The target is an acylneuraminate cytidylyltransferase family protein from Bacteroidota.

Target sequence: MKILAVIPARGGSKGIPRKNIKMLGSKPLIAYSIDVALESQLFDDIIVSTEDDEIAAVASEYGAKVPFLRRKELANDTAPTIDVLVDLLQNEMIARESYDAICLLQCTTPFRDLKEVSKAVEQFKNSNADSLVSVRKVPDHFNPHWTFERNIQGNLKIATGDKHLITRRQELPEAFYRDGSVYLTKVSVILEQKSLFGQSIAYVENKFELEVNLDTMKDWKVAENMLVQ

Starting nanobody, numbered sequentially along the chain: QVQLQESGGGLVQAGGSLRLSCAASGSILRINKMGWYRQAPGKQRELVAAIWSDGYTNYANSVKGRFTISRDNAANTVYLQMNSLKPEDTAVYYCNVIAFIAPRSVENYWGQGTQVTVSS

Structures and outcomes here are computed, not measured, with each replacement's effect inferred from how a model rates the predicted interface.

What happens on changing the binder's serine 105 to alanine, in CDR3?

Prediction: The mutant is about as likely to bind as the starting design, by the model. Ser105 only grazes the target's Glu39, and alanine does the same, so the hydroxyl seems dispensable. Elsewhere, binder Arg45 gains a salt bridge with target Glu61, without evident benefit. The starting design remains the current lead.

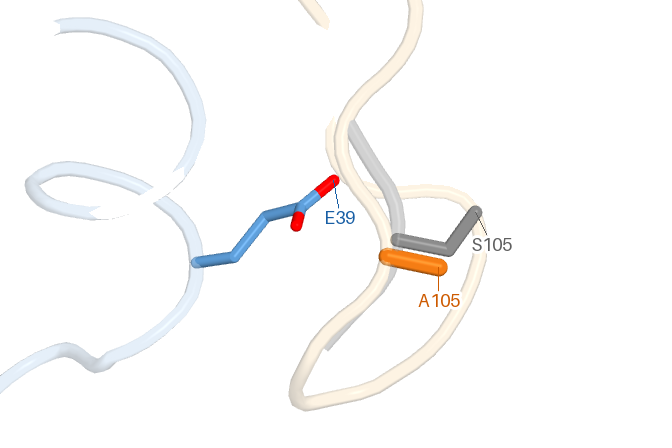
Serine 105 to alanine beside target Glu39, with the old side chain in gray, the new one in orange and the target in blue. Only one of the repeated predictions is pictured each time, with dashes for its possible hydrogen bonds; a bond that most other predictions lack is treated as absent in the text.

How does the design respond to changing tyrosine 56 to glutamine, in CDR2?

Prediction: It is predicted to bind far worse. Tyr56 lies against the target's Lys65 and Pro67 and hydrogen bonds to the Val66 backbone. Glutamine can form hydrogen bonds but has no broad ring to rest on this loop. The model cannot place the mutant reliably, so lost packing is only a plausible explanation.

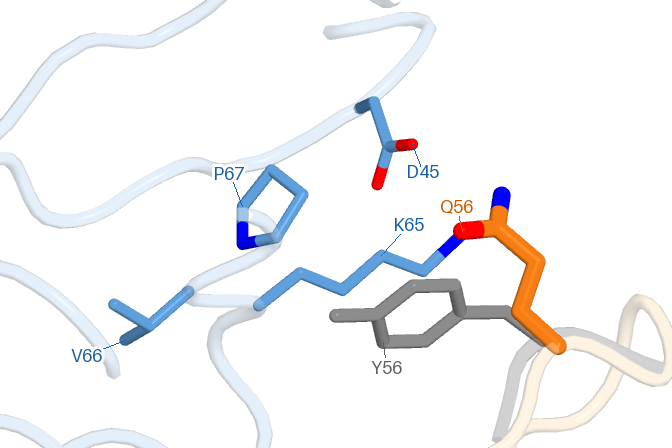
Tyrosine 56 to glutamine, laid onto the earlier design's pose, with target Asp45, Lys65, Val66 and Pro67.

What about a hydrophobic replacement at the same position, tyrosine 56 to isoleucine?

Prediction: This mutant underperforms the current lead in silico. Where tyrosine engages the target from Lys65 to Pro67, Ile56 makes no lasting contact. Hydrophobicity alone appears insufficient, perhaps because a short, branched side chain lacks the ring's reach and flat face.

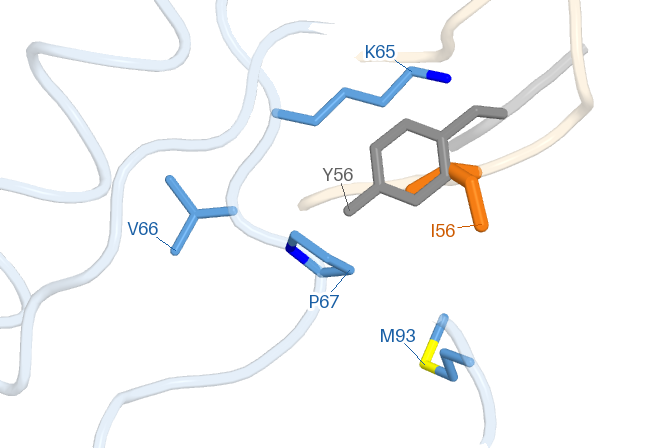
Tyrosine 56 to isoleucine, with target Lys65, Val66, Pro67 and Met93.

What follows from changing the binder's tyrosine 56 to valine?

Prediction: The predicted effect is strongly negative. No dependable arrangement of the complex emerges, leaving no new contacts to interpret. Valine is smaller than isoleucine and presumably also fails to replace tyrosine's packing against target Lys65 and Pro67. Tyr56 stays.

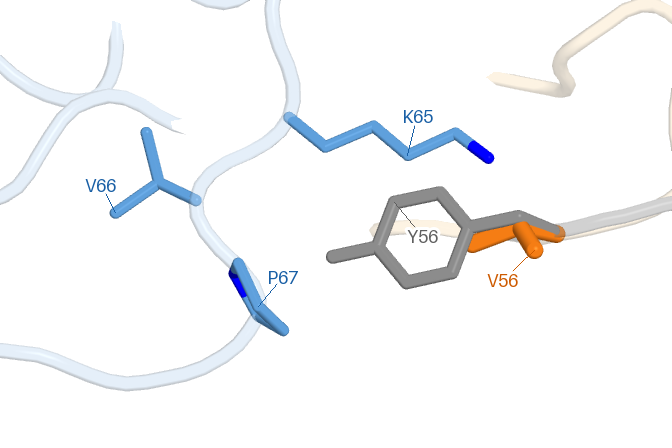
Tyrosine 56 to valine, superimposed on the earlier design's pose, with target Lys65, Val66 and Pro67.

Also in CDR2, what is the effect of changing tryptophan 52 to lysine?

Prediction: The replacement is expected to reduce affinity sharply. Trp52 spreads across the target's Ser60, Gly63, Ala64 and Lys65 and donates a hydrogen bond to the Gly63 backbone. Lysine offers no comparable surface and could bring a positive charge near target Lys65. Either might matter, though the mutant's placement is too uncertain to tell.

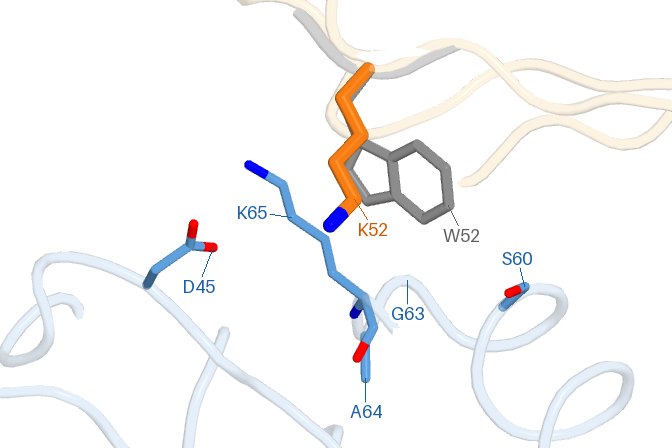
Tryptophan 52 to lysine, laid onto the earlier design's pose, with target Ser60, Gly63, Ala64 and Lys65.

In CDR3, how does changing arginine 104 to asparagine turn out?

Prediction: The mutant is predicted to bind better. Arg104 hydrogen bonds to the backbone of target Ser40, whereas Asn104 bonds to the backbone of neighbouring Glu39. A shorter polar side chain may fit the end of this helix while giving up less freedom of movement, although the exchange of partners does not by itself explain the gain. This mutant becomes the current lead.

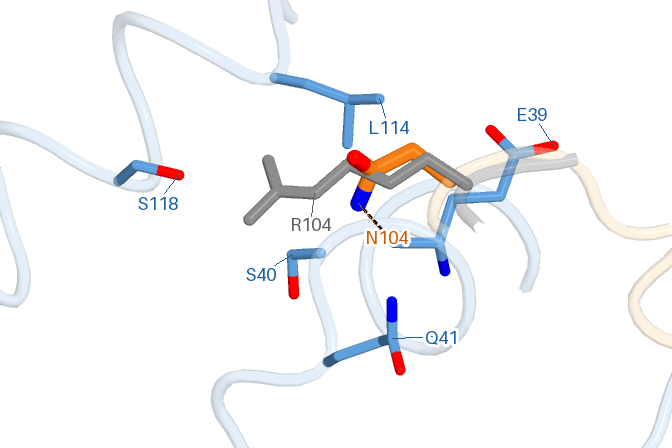
Arginine 104 to asparagine, with target Glu39, Ser40, Gln41 and Leu114.

What comes of changing asparagine 32 to tyrosine, in CDR1?

Prediction: By the model, the design is more likely to bind. Asn32 merely brushes the target's Leu38 and Gly63, while Tyr32 settles against both and hydrogen bonds to the Gly63 backbone. The larger side chain probably fills underused space. That appears to outweigh the loss of hydrogen bonds from binder Lys33 and Tyr37 to the backbone of target Glu61. Tyr32 is carried forward with Asn104.

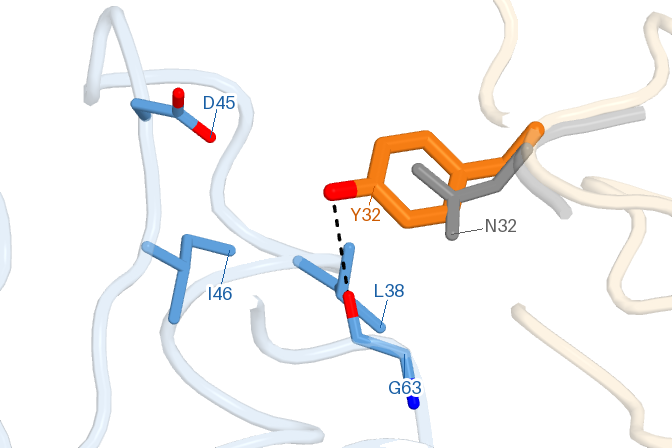
Asparagine 32 to tyrosine, with target Leu38, Asp45, Ile46 and Gly63.

How does the binder fare on changing asparagine 108 to arginine, in CDR3?

Prediction: It outperforms the current lead in silico. Asn108 hydrogen bonds to the backbone of target Glu61. Arg108 instead forms a salt bridge with target Asp35, lies along target Tyr62 and hydrogen bonds to that residue's backbone. Arginine's length and positive tip seem well suited to a patch with an acid near an aromatic ring. Arg108 joins the current lead.

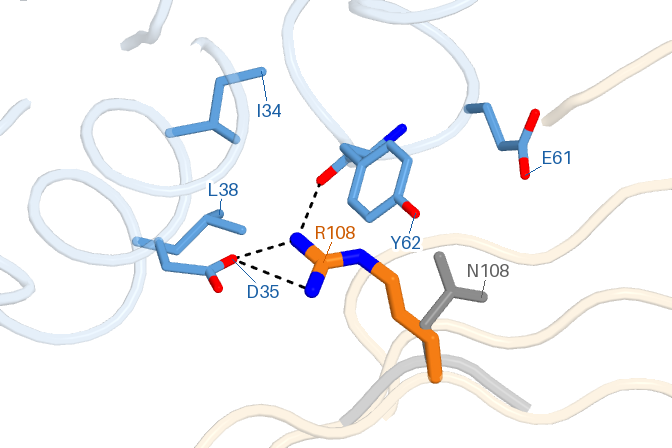
Asparagine 108 to arginine, with target Asp35, Leu38, Glu61 and Tyr62.

Back in CDR2, what does changing aspartate 54 to glutamine do?

Prediction: The predicted effect is negative. Asp54 forms a salt bridge with the target's Lys65 while sitting close to the target's similarly charged Asp45. Neutral Gln54 removes that possible repulsion but keeps only a faint contact with Lys65. The attraction apparently matters more than the repulsion, and Asp54 is retained.

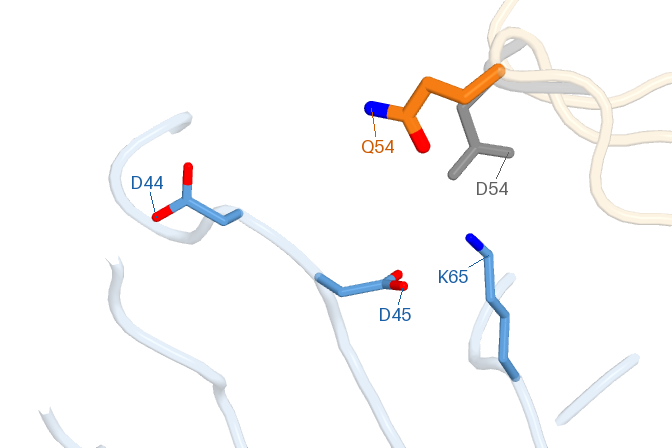
Aspartate 54 to glutamine, with target Asp44, Asp45 and Lys65.

What is the result of changing proline 103 to tyrosine, in CDR3?

Prediction: Expected affinity is essentially unchanged. Pro103 hydrogen bonds to target Gln41 through its own backbone, and Tyr103 preserves that bond while adding packing against the same residue. A backbone interaction can survive a very different side chain, which may explain the tolerance. The extra packing brings no clear advantage, so the current lead keeps proline.

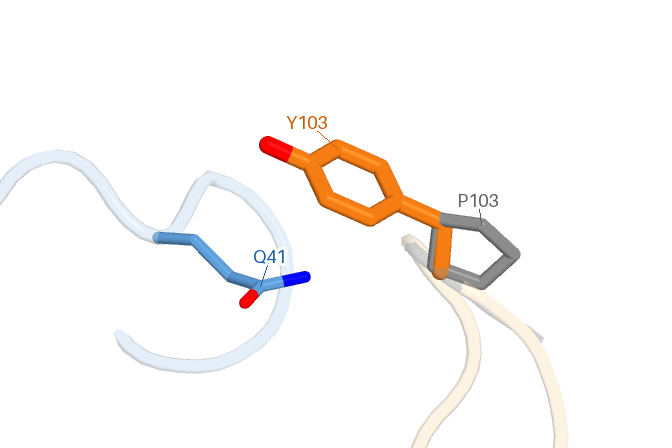
Proline 103 to tyrosine, with target Gln41.

Further along CDR3, what happens on changing valine 106 to arginine?

Prediction: The mutant is far less likely to bind, by the model. Val106 nestles against the target's Leu38 and Glu39, and its backbone hydrogen bonds to Glu39. Arg106 packs against these residues and target Asp35, forming salt bridges with both acids, but the backbone bond disappears. Binder Arg45 also loses the salt bridge it makes with target Glu61 in the current lead, and binder Arg108 loses its bond to the backbone of target Tyr62. The long side chain may unsettle the surrounding interface, at a cost that new salt bridges cannot repay.

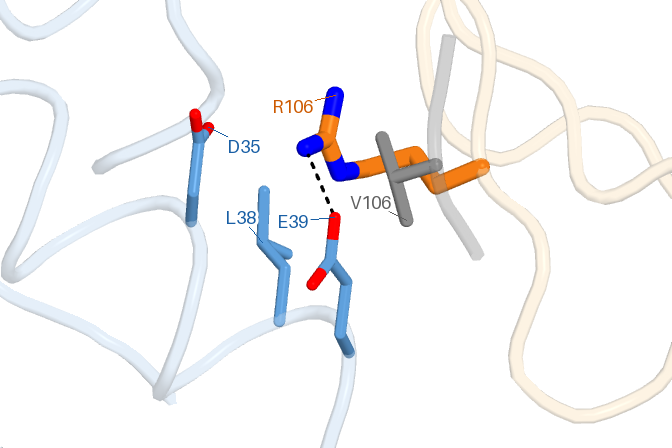
Valine 106 to arginine, with target Asp35, Leu38 and Glu39.

How does changing the binder's aspartate 54 to tyrosine affect the design?

Prediction: It is expected to reduce affinity greatly. The salt bridge with target Lys65 goes, and Tyr54 finds no stable partner on the target. As with glutamine, losing the negative charge is a likely cause, though the contacts do not show why tyrosine costs so much.

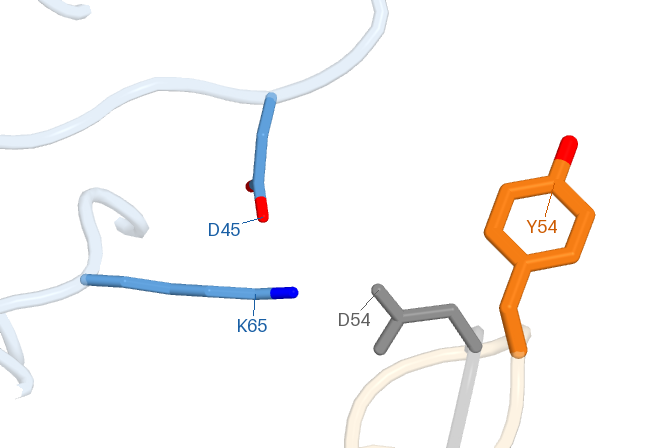
Aspartate 54 to tyrosine, with target Asp45 and Lys65.

What follows from changing the binder's arginine 108 to isoleucine?

Prediction: This mutant is predicted to bind worse. Ile108 still rests against target Tyr62, but its side chain can neither pair with target Asp35 nor hydrogen bond to the Tyr62 backbone. This suggests that arginine's polar end contributes beyond simple packing, and Arg108 stays.

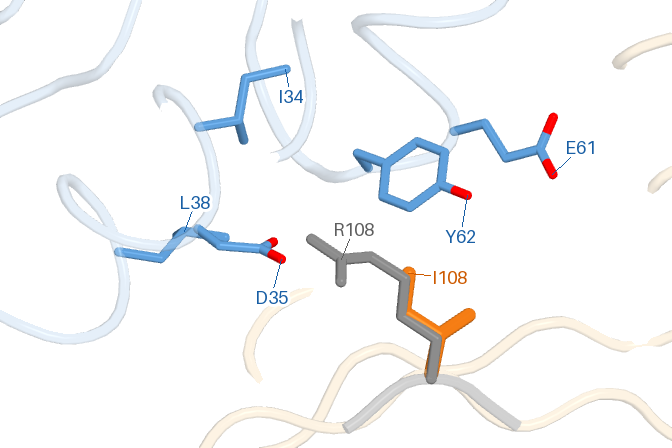
Arginine 108 to isoleucine, with target Asp35, Leu38, Glu61 and Tyr62.

At the base of CDR3, what does changing asparagine 96 to histidine do?

Prediction: The mutant roughly matches the current lead in silico. Asn96 hardly reaches target Glu61, while the larger His96 packs against it. Binder Tyr37, Arg45 and Trp110 already engage that glutamate, so further contact may add little. The replacement is not kept.

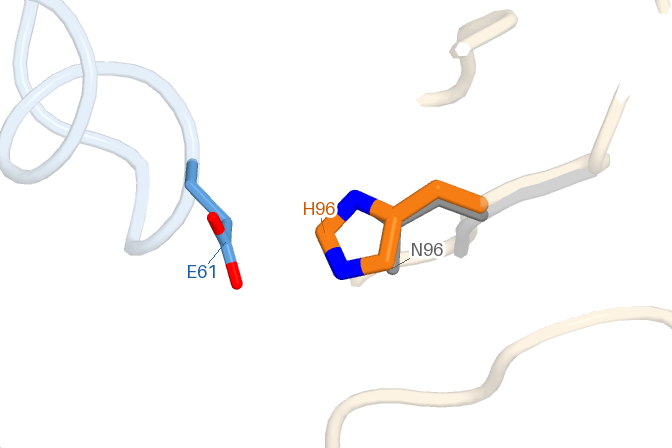
Asparagine 96 to histidine, with target Glu61.

How does the design respond to changing tyrosine 56 to serine, in CDR2?

Prediction: It underperforms in silico by a wide margin. In the current lead, Tyr56 covers the target's Lys65 and Pro67. Ser56 trades that packing for a hydrogen bond to Lys65, and binder Trp52 stops packing against target Gly63. A hydroxyl seems a poor substitute for the ring, which may also help hold the rest of CDR2 in place.

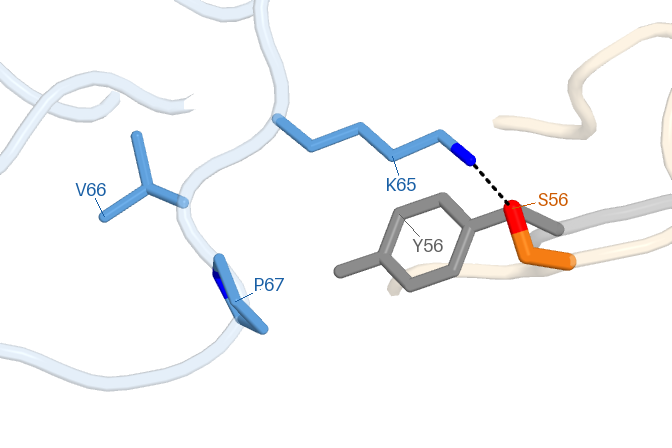
Tyrosine 56 to serine, with target Lys65, Val66 and Pro67.

What comes of changing phenylalanine 100 to methionine, in CDR3?

Prediction: The predicted effect is about neutral. Phe100 leans on target Leu38 and Gln41, and the more flexible Met100 on Glu39 and Gln41. Binder Tyr32 gives up its packing and hydrogen bond at target Gly63 and bonds to the backbone of target Leu38 instead, while binder Pro103 loses its backbone bond to target Gln41. This region seems able to rearrange at little net cost. Phe100 is retained.

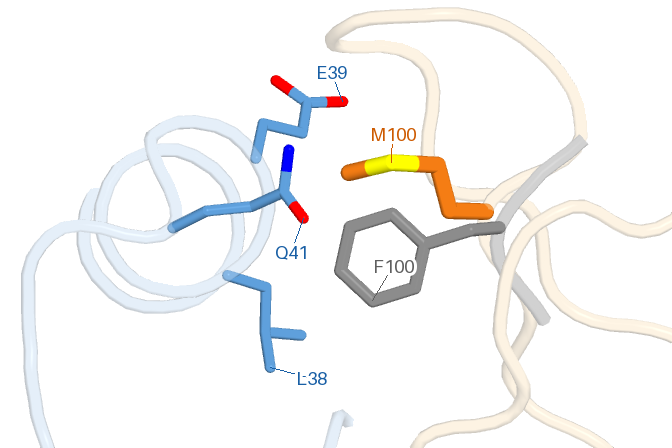
Phenylalanine 100 to methionine, with target Leu38, Glu39 and Gln41.

The best design combines arginine 104 to asparagine, asparagine 32 to tyrosine and asparagine 108 to arginine. It is predicted to bind far better than the starting nanobody, and its interface is modelled with confidence.

Final sequence: QVQLQESGGGLVQAGGSLRLSCAASGSILRIYKMGWYRQAPGKQRELVAAIWSDGYTNYANSVKGRFTISRDNAANTVYLQMNSLKPEDTAVYYCNVIAFIAPNSVERYWGQGTQVTVSS

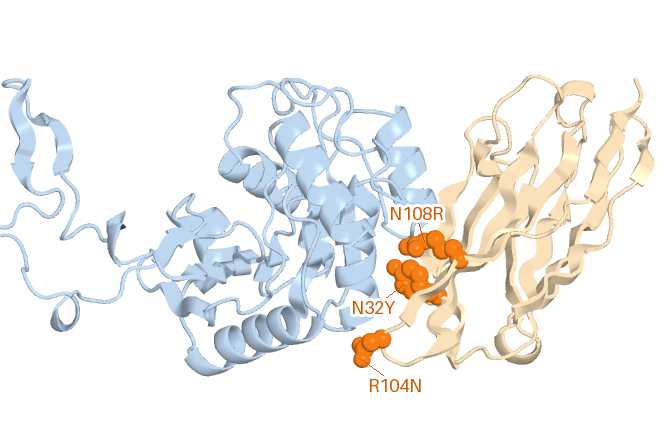
The whole final complex, with the target in pale blue, the binder in pale orange and the side chains that differ from the start as orange spheres.

Against this target, the predictions favor aromatic side chains along the loop from Gly63 to Pro67. The binder supplies Trp52 and Tyr56, along with Tyr32, which also reaches target Leu38. They favor charge at particular places: an acid at binder position 54 for target Lys65, and arginine at 108 for target Asp35 and Tyr62. Beside target Glu39 they prefer compact side chains, polar at binder position 104 and hydrophobic at 106. Framework residues Tyr37, Arg45 and Trp110 surround target Glu61, though no mutant tests their importance.

Binder positions 96, 100, 103 and 105 tolerate the replacements tried, without gain. The predictions argue against removing the rings at 52 and 56, neutralizing 54 or 108, or putting arginine at 106, where new salt bridges come with the loss of established contacts.